Student: The target is a Nif11 domain-containing protein from Solidesulfovibrio.

Target sequence: MPPHTPAFSPNLQWLPRRRSAMTMDNVRRLYERFETDKELRKKLYMAEGKDAREAALREAGLFFTDAEFDEMIDPLHVKCQTVEEAERFFEFRNWWDMLRRS

Starting minibinder: SEEINERFARRFVKLAKEYIKTQSESVAEEIRELAREARRKLPKKEREAAANFELIVLKVPEAEPIEARLRRLAKSPGASDLERFLLEEFRAQ

Here is the predicted structure of the unmutated complex.
Amino acid sequence: MPPHTPAFSPNLQWLPRRRSAMTMDNVRRLYERFETDKELRKKLYMAEGKDAREAALREAGLFFTDAEFDEMIDPLHVKCQTVEEAERFFEFRNWWDMLRRS
Amino acid sequence: SEEINERFARRFVKLAKEYIKTQSESVAEEIRELAREARRKLPKKEREAAANFELIVLKVPEAEPIEARLRRLAKSPGASDLERFLLEEFRAQ
């Protein structure tokens, strides 16, 4: 049974986290903006630590968890049709991995 | 050896400073080629450090953010010699 929002909706806007197709799709959306959105890259790049990085993602409407990022790697890699596309994708993954590690 | 890592760090930082100033695509390609050379010539840890430096510089080519990231990498557990030399050289040049 799919979940159903109860009748008093204002008190239920507190859906703090969802592992859903929408938030997993945000990994793809970040990848699509990675090459062209300099200000987004800089904001994420300058974020100090995981909490700040996740807050920056939320501000951009792109929130996803570390688990969702990891789960999306294979689906996105499979969509690459050329060596060049795969190289750009792995550049993105490596960039995000570096931000998460440091 | 230490000398090899120091030479790579000097070359990487020189190109990074030039890229910050010019944002020239030919300089970006020189950085990419240097990272490929590092992958062929250096052990795994230093290859990763070179690849990380390439990403740091090419994705946010500004001196303060680059130095901040170099500091975080150099201070992290298991930092490579190349990561430490990159920070030192970036501050020196």

All structures and outcomes here are computed predictions, not measurements.

The first mutant is E62Q+P65M+I66M+L73Q. Binder E62 salt-bridges target K42, P65 packs against target Y45 and M46, I66 grazes Y45, and L73 meets target M98 and S102. Is it preferred over the start?

Tutor: No, the start is predicted to bind far better. The mutant has no reliable pose, so its contacts can't explain why.

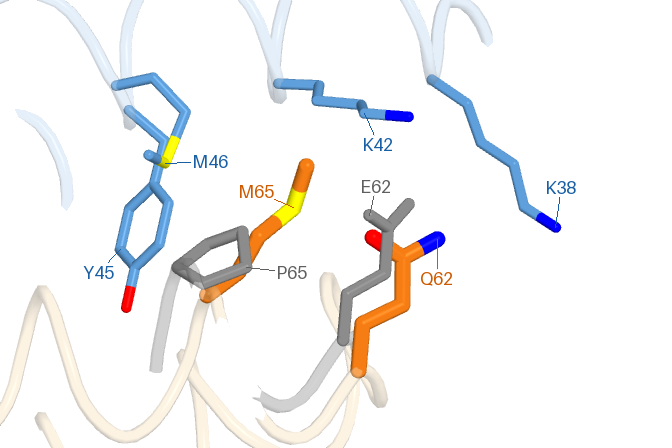
P65M and E62Q near target K42, Y45 and M46, with old side chains gray, new ones orange and target residues blue. Throughout, dashed lines are the polar contacts of just the one model drawn; a bond that most other predictions lack is treated as absent in the text.

Student: Would N52H+E62V+R69K+L73F improve things? Besides changing binder E62 and L73, it replaces N52, against target M98, and R69, which hydrogen-bonds to target Y45, A47 and S102.

Tutor: No, a large predicted setback, again without a trustworthy pose. No single mutation can be blamed.

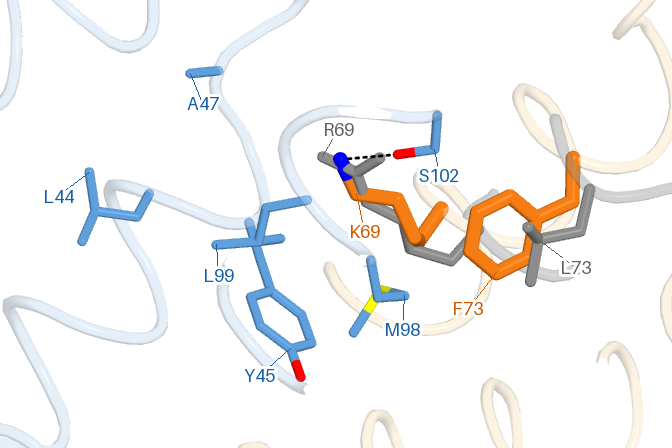
R69K and L73F near target Y45, M98 and S102.

Student: Binder K59 lies against target F34 and W95 and salt-bridges E35 and E91. Is K59L an improvement?

Tutor: Yes, a large predicted improvement, and it becomes the running best. The pose shifts, with leucine packing against target K38, R41, K42 and Y45. Despite its salt bridges, lysine's charge may have been costly among aromatic rings, whereas leucine suits tyrosine and the carbon stems of basic residues.

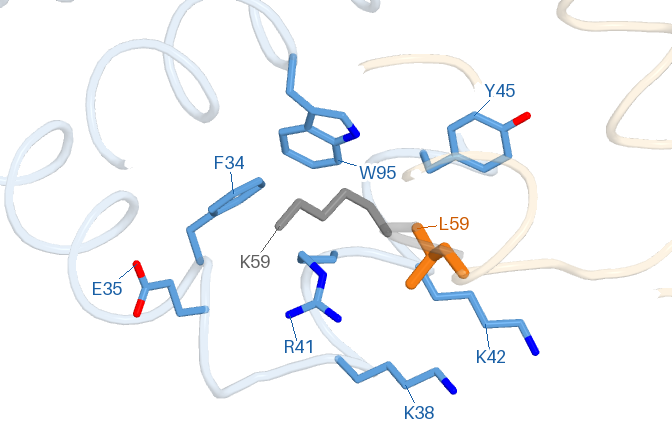
K59L amid target F34, R41, Y45 and W95.

Student: How would you classify L55M+V60D+R72E+P77A? Binder L55 touches target E91 and W95, V60 touches K42, Y45 and M46, R72 bonds to S102, and P77 brushes R101.

Tutor: Strongly affinity-reducing, by prediction. Binder D60 gains a salt bridge to target R41, but E72 approaches target E48, a possible repulsion, and L59 loses some packing.

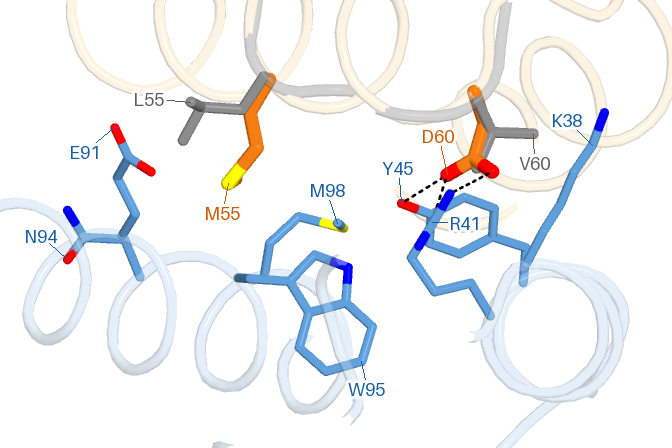
V60D and L55M near target R41, Y45 and W95, with the old binder laid onto the new pose.

Student: Is V60D alone, replacing that same valine, expected to increase affinity?

Tutor: No, a large decrease is expected. The aspartate bonds to target R41 and Y45, but binder I56 loses its packing on Y45. In this setting, the polar bonds apparently don't repay the lost nonpolar contact.

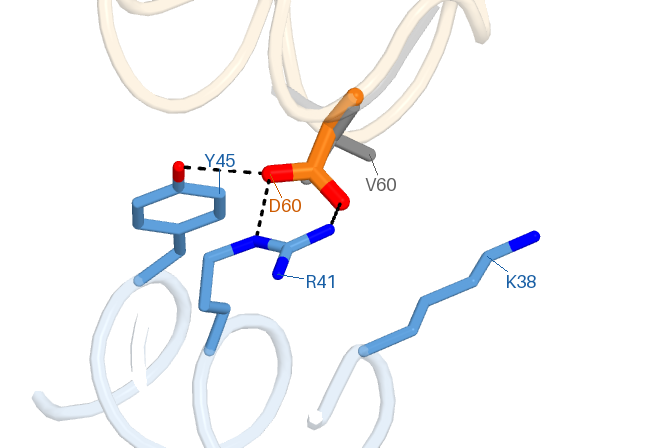
V60D beside target R41 and Y45, with the old binder laid onto the new pose.

Student: L55F+L59M+L73M+E83P changes the three binder leucines we've discussed, plus E83, which pairs with target R101. Does it bind less well?

Tutor: Yes, far less well in the prediction. The pose moves, M73 scarcely reaches target S102, and the R101 salt bridge disappears. Leaving target M98 less covered may contribute.

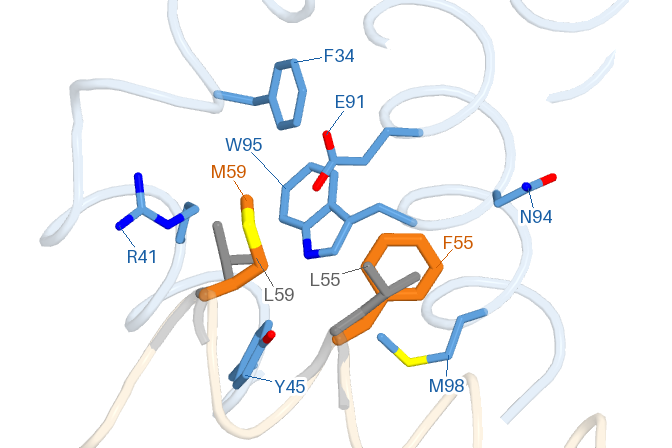
L59M and L55F near target F34, R41 and W95, with the old binder laid onto the new pose.

Student: Would N52I+S76W+P77W+E83Q be preferred? Binder N52 touches target M98, and the other three contact target R101, P77 only faintly.

Tutor: No, the running best is predicted to bind far better. No dependable pose emerges. Two tryptophans might crowd the loop, but that is a guess.

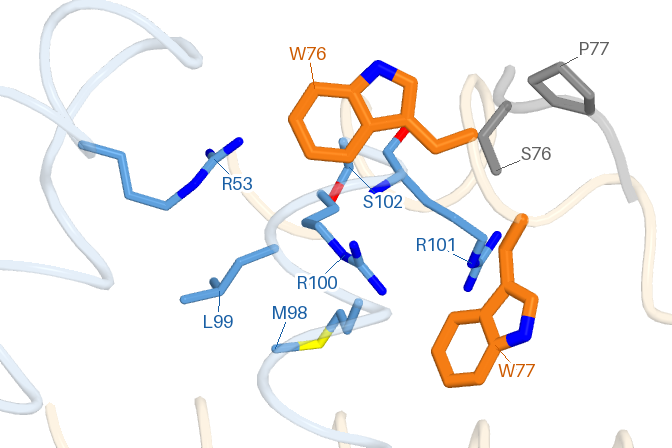
S76W and P77W near target R101 and S102, with the mutant laid onto the earlier pose.

Student: Would switching to E48G+L59F+P65A+L73F help? Binder E48 touches target N94, L59 the patch around R41, P65 M46, and L73 M98.

Tutor: No, a large predicted setback. In a shifted pose, F59 reaches target F34, F92 and W95, but hydrogen bonds to target R101 and the S102 backbone vanish. Aromatic packing at one end may cost the fit at the other.

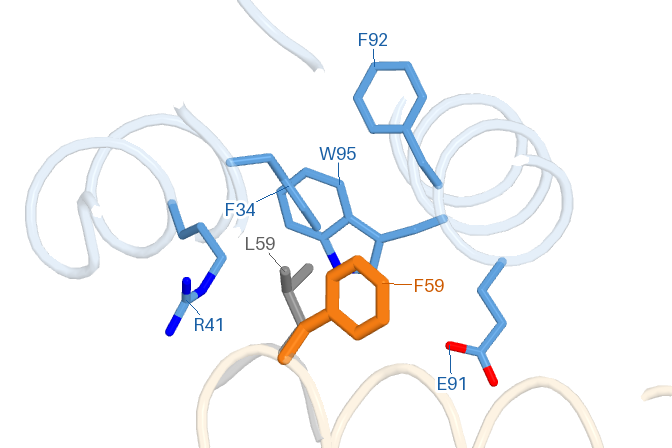
L59F among target F34, F92 and W95, with the old binder laid onto the new pose.

Student: Is E48R+N52D+I56L+R69Q an improvement? Binder E48 touches target N94, N52 touches M98, I56 packs against Y45 and M98, and R69 bonds to Y45 and S102.

Tutor: Yes, a predicted improvement, and all four are carried forward. The pose shifts: D52 salt-bridges target R101, L56 adds a backbone hydrogen bond to target Y45, and Q69 still bonds to S102. Binder L59 now meets target F34, R41 and W95. The new salt bridge plausibly helps, though R48 puts a like charge beside R101, and no mutation can be credited alone.

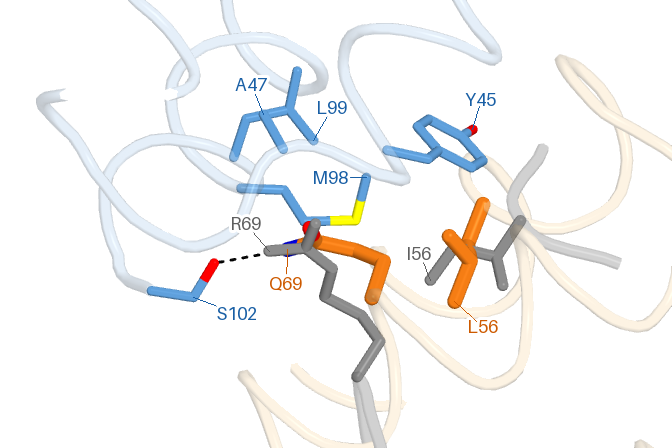
R69Q and I56L near target Y45, M98 and S102.

Student: Where does D52V+P65Y+R71Y+L73D fall? Binder D52 pairs with target R101, P65 touches K42, Y45 and M46, R71 pairs with target E48, and L73 covers M98.

Tutor: It is predicted to reduce affinity sharply, with no credible pose. Removing two salt-bridging residues and putting a charge by methionine could both hurt.

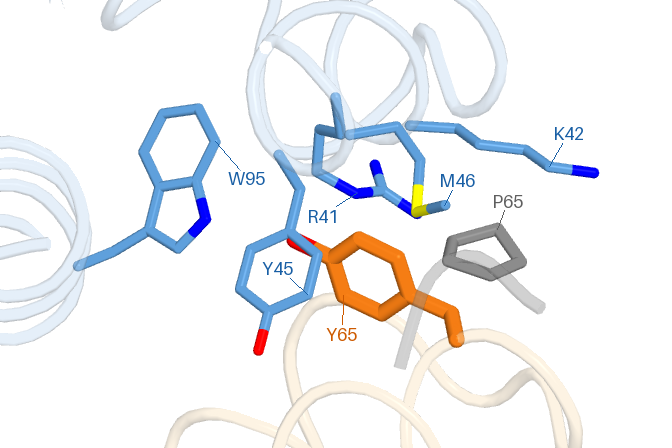
P65Y near target K42, Y45 and M46.

Student: Binder L56 packs against target Y45 and M98. Should L56M raise affinity?

Tutor: No, a decrease is expected. Methionine keeps M98 and the backbone bond but stops packing on Y45, as does binder Q69. Branched leucine probably fills this gap better.

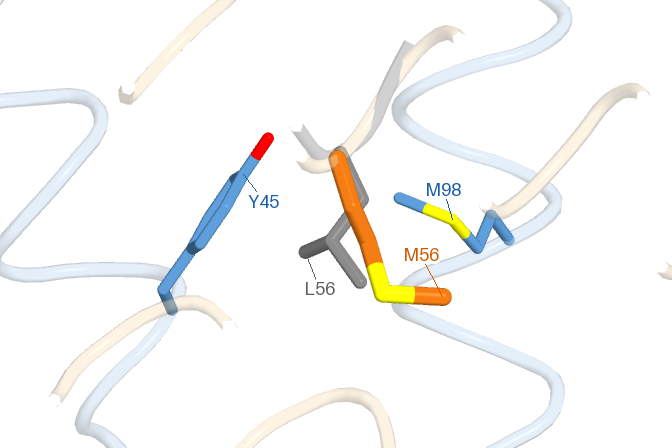
L56M beside target Y45 and M98.

Student: Binder V60 now touches target R41, K42 and Y45. Does V60D on this running best bind less well?

Tutor: No, about as well by prediction, so it isn't kept. D60 again bonds to target R41 and Y45, and binder E64 gains a salt bridge to target K42. This time position 56 stays packed on Y45, which may explain why the earlier penalty disappears.

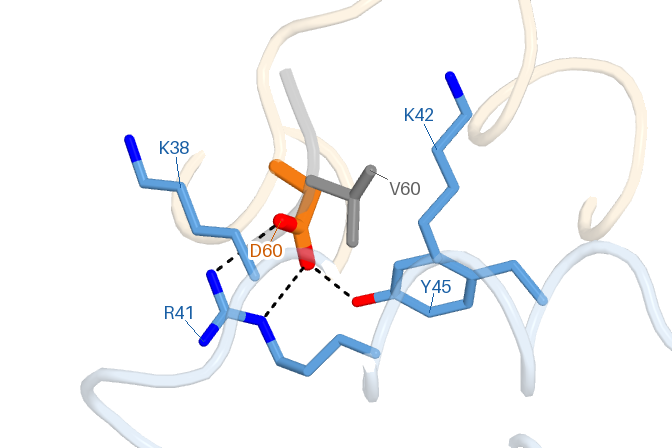
V60D near target R41, K42 and Y45.

Student: Would D52Q+L59E+V60N+F90L be preferred? Binder D52 pairs with target R101, L59 and V60 flank R41, and F90 has no lasting contact.

Tutor: No, the running best is predicted to bind far better. Q52 trades the salt bridge for hydrogen bonds, and E59 pairs with target R41 but abandons F34 and W95. Charge at 59 again seems a poor substitute for nonpolar packing.

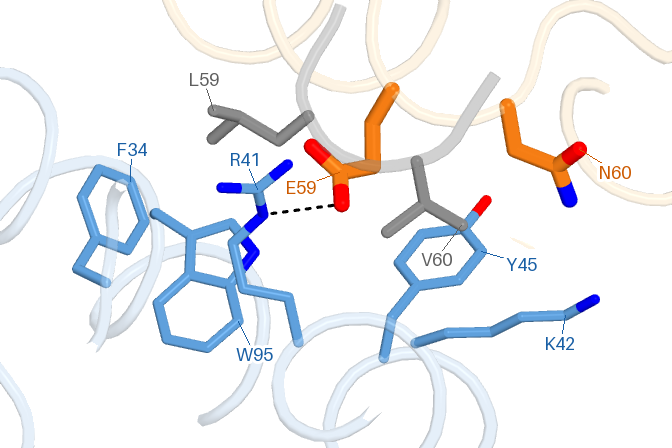
L59E and V60N near target F34, R41 and W95.

Student: Would R48E+L59M+F85K+E88R be a better choice? Binder R48 touches target R101, L59 meets F34, R41 and W95, and the others have no stable contact.

Tutor: No, it's a lateral change in the prediction, and isn't kept. M59 reproduces leucine's contacts, while E48 loses touch with the target. That suggests methionine fits here and binder R48 is dispensable.

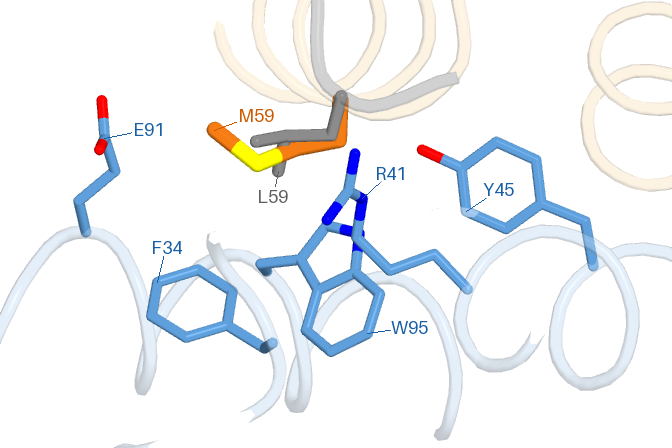
L59M among target F34, R41 and W95.

Student: Is V60D+P65A+R72N+E83D an improvement? Binder V60 and P65 both touch target K42 and Y45, R72 pairs with target E48 and bonds to the Y45 and A47 backbone, and E83 is now out of contact.

Tutor: Yes, a predicted improvement, making it the running best. D60 bonds to target R41 and Y45, N72 keeps the Y45 backbone bond, and binder A65 and A68 pack on Y45. Binder E64 pairs with target K42. Since V60D alone was neutral, the gain probably needs its companions, whose smaller side chains may let the helix settle closer.

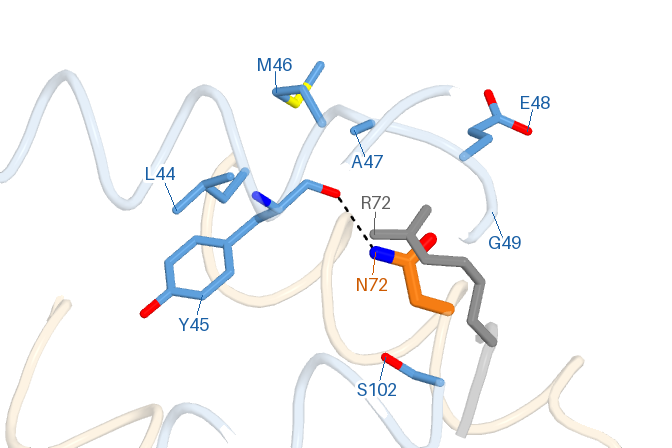
R72N near target Y45, A47 and E48.

Student: How do you rate R48Q+D52L+A68L+R71F? Binder R48 and D52 meet target R101, A68 touches Y45 and M46, and R71 rests on target E48.

Tutor: Strongly affinity-reducing, by prediction, with no convincing pose. Losing the aspartate or crowding target Y45 are possible causes.

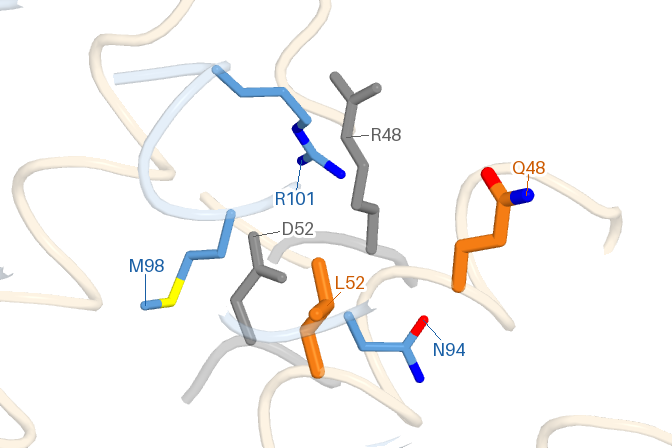
D52L and R48Q near target N94, M98 and R101.

Student: Binder R7 makes no persistent target contact. Is R7E expected to increase affinity?

Tutor: No change is expected, and it isn't kept. The glutamate doesn't engage the target either, so its charge probably matters little.

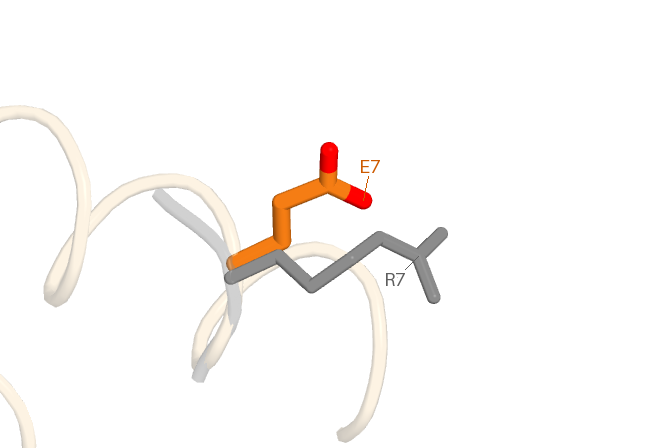
R7E, with no target residue close enough to draw.

Student: Which design is best overall, and what does this target want?

Tutor: The best combines E48R+N52D+I56L+K59L+V60D+P65A+R69Q+R72N+E83D. It has a confident modelled interface and is predicted to bind far better than the start.

Final sequence: SEEINERFARRFVKLAKEYIKTQSESVAEEIRELAREARRKLPKKERRAAADFELLVLLDPEAEAIEAQLRNLAKSPGASDLDRFLLEEFRAQ

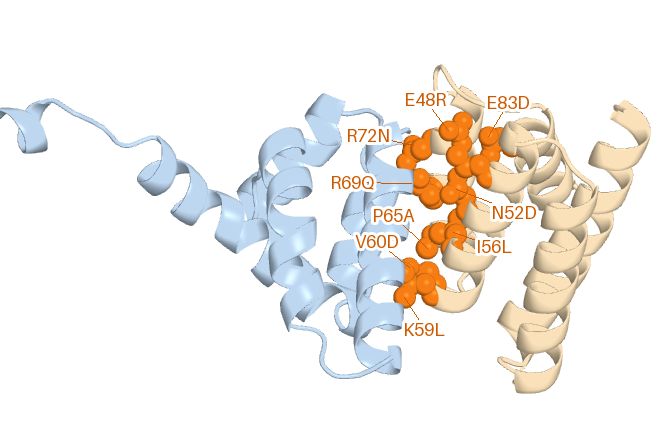
The final complex, target pale blue and binder pale orange, with side chains that differ from the start as orange spheres.

The predictions favor a nonpolar core: leucine at binder 59 against target F34, R41 and W95, with methionine apparently tolerated, and leucine rather than methionine at 56, between target Y45 and M98. Binder L55 and L73 extend that core over target W95 and M98. Every mutant replacing either fares far worse, though always with other mutations present.

Around the core, they favor acidic binder residues facing target bases: D52 at R101, E62 and E64 at K42, and D60 at R41, although D60 is costly or neutral alone. Along target Y45, the best design uses small alanines at binder 65 and 68 and neutral amides at 69 and 72.

They disfavor charge at binder 59 and, more tentatively, nonpolar residues at 52 and bulky replacements at 65 or 68. A new salt bridge is no assurance of better predicted binding when it costs packing on the target's aromatic rings.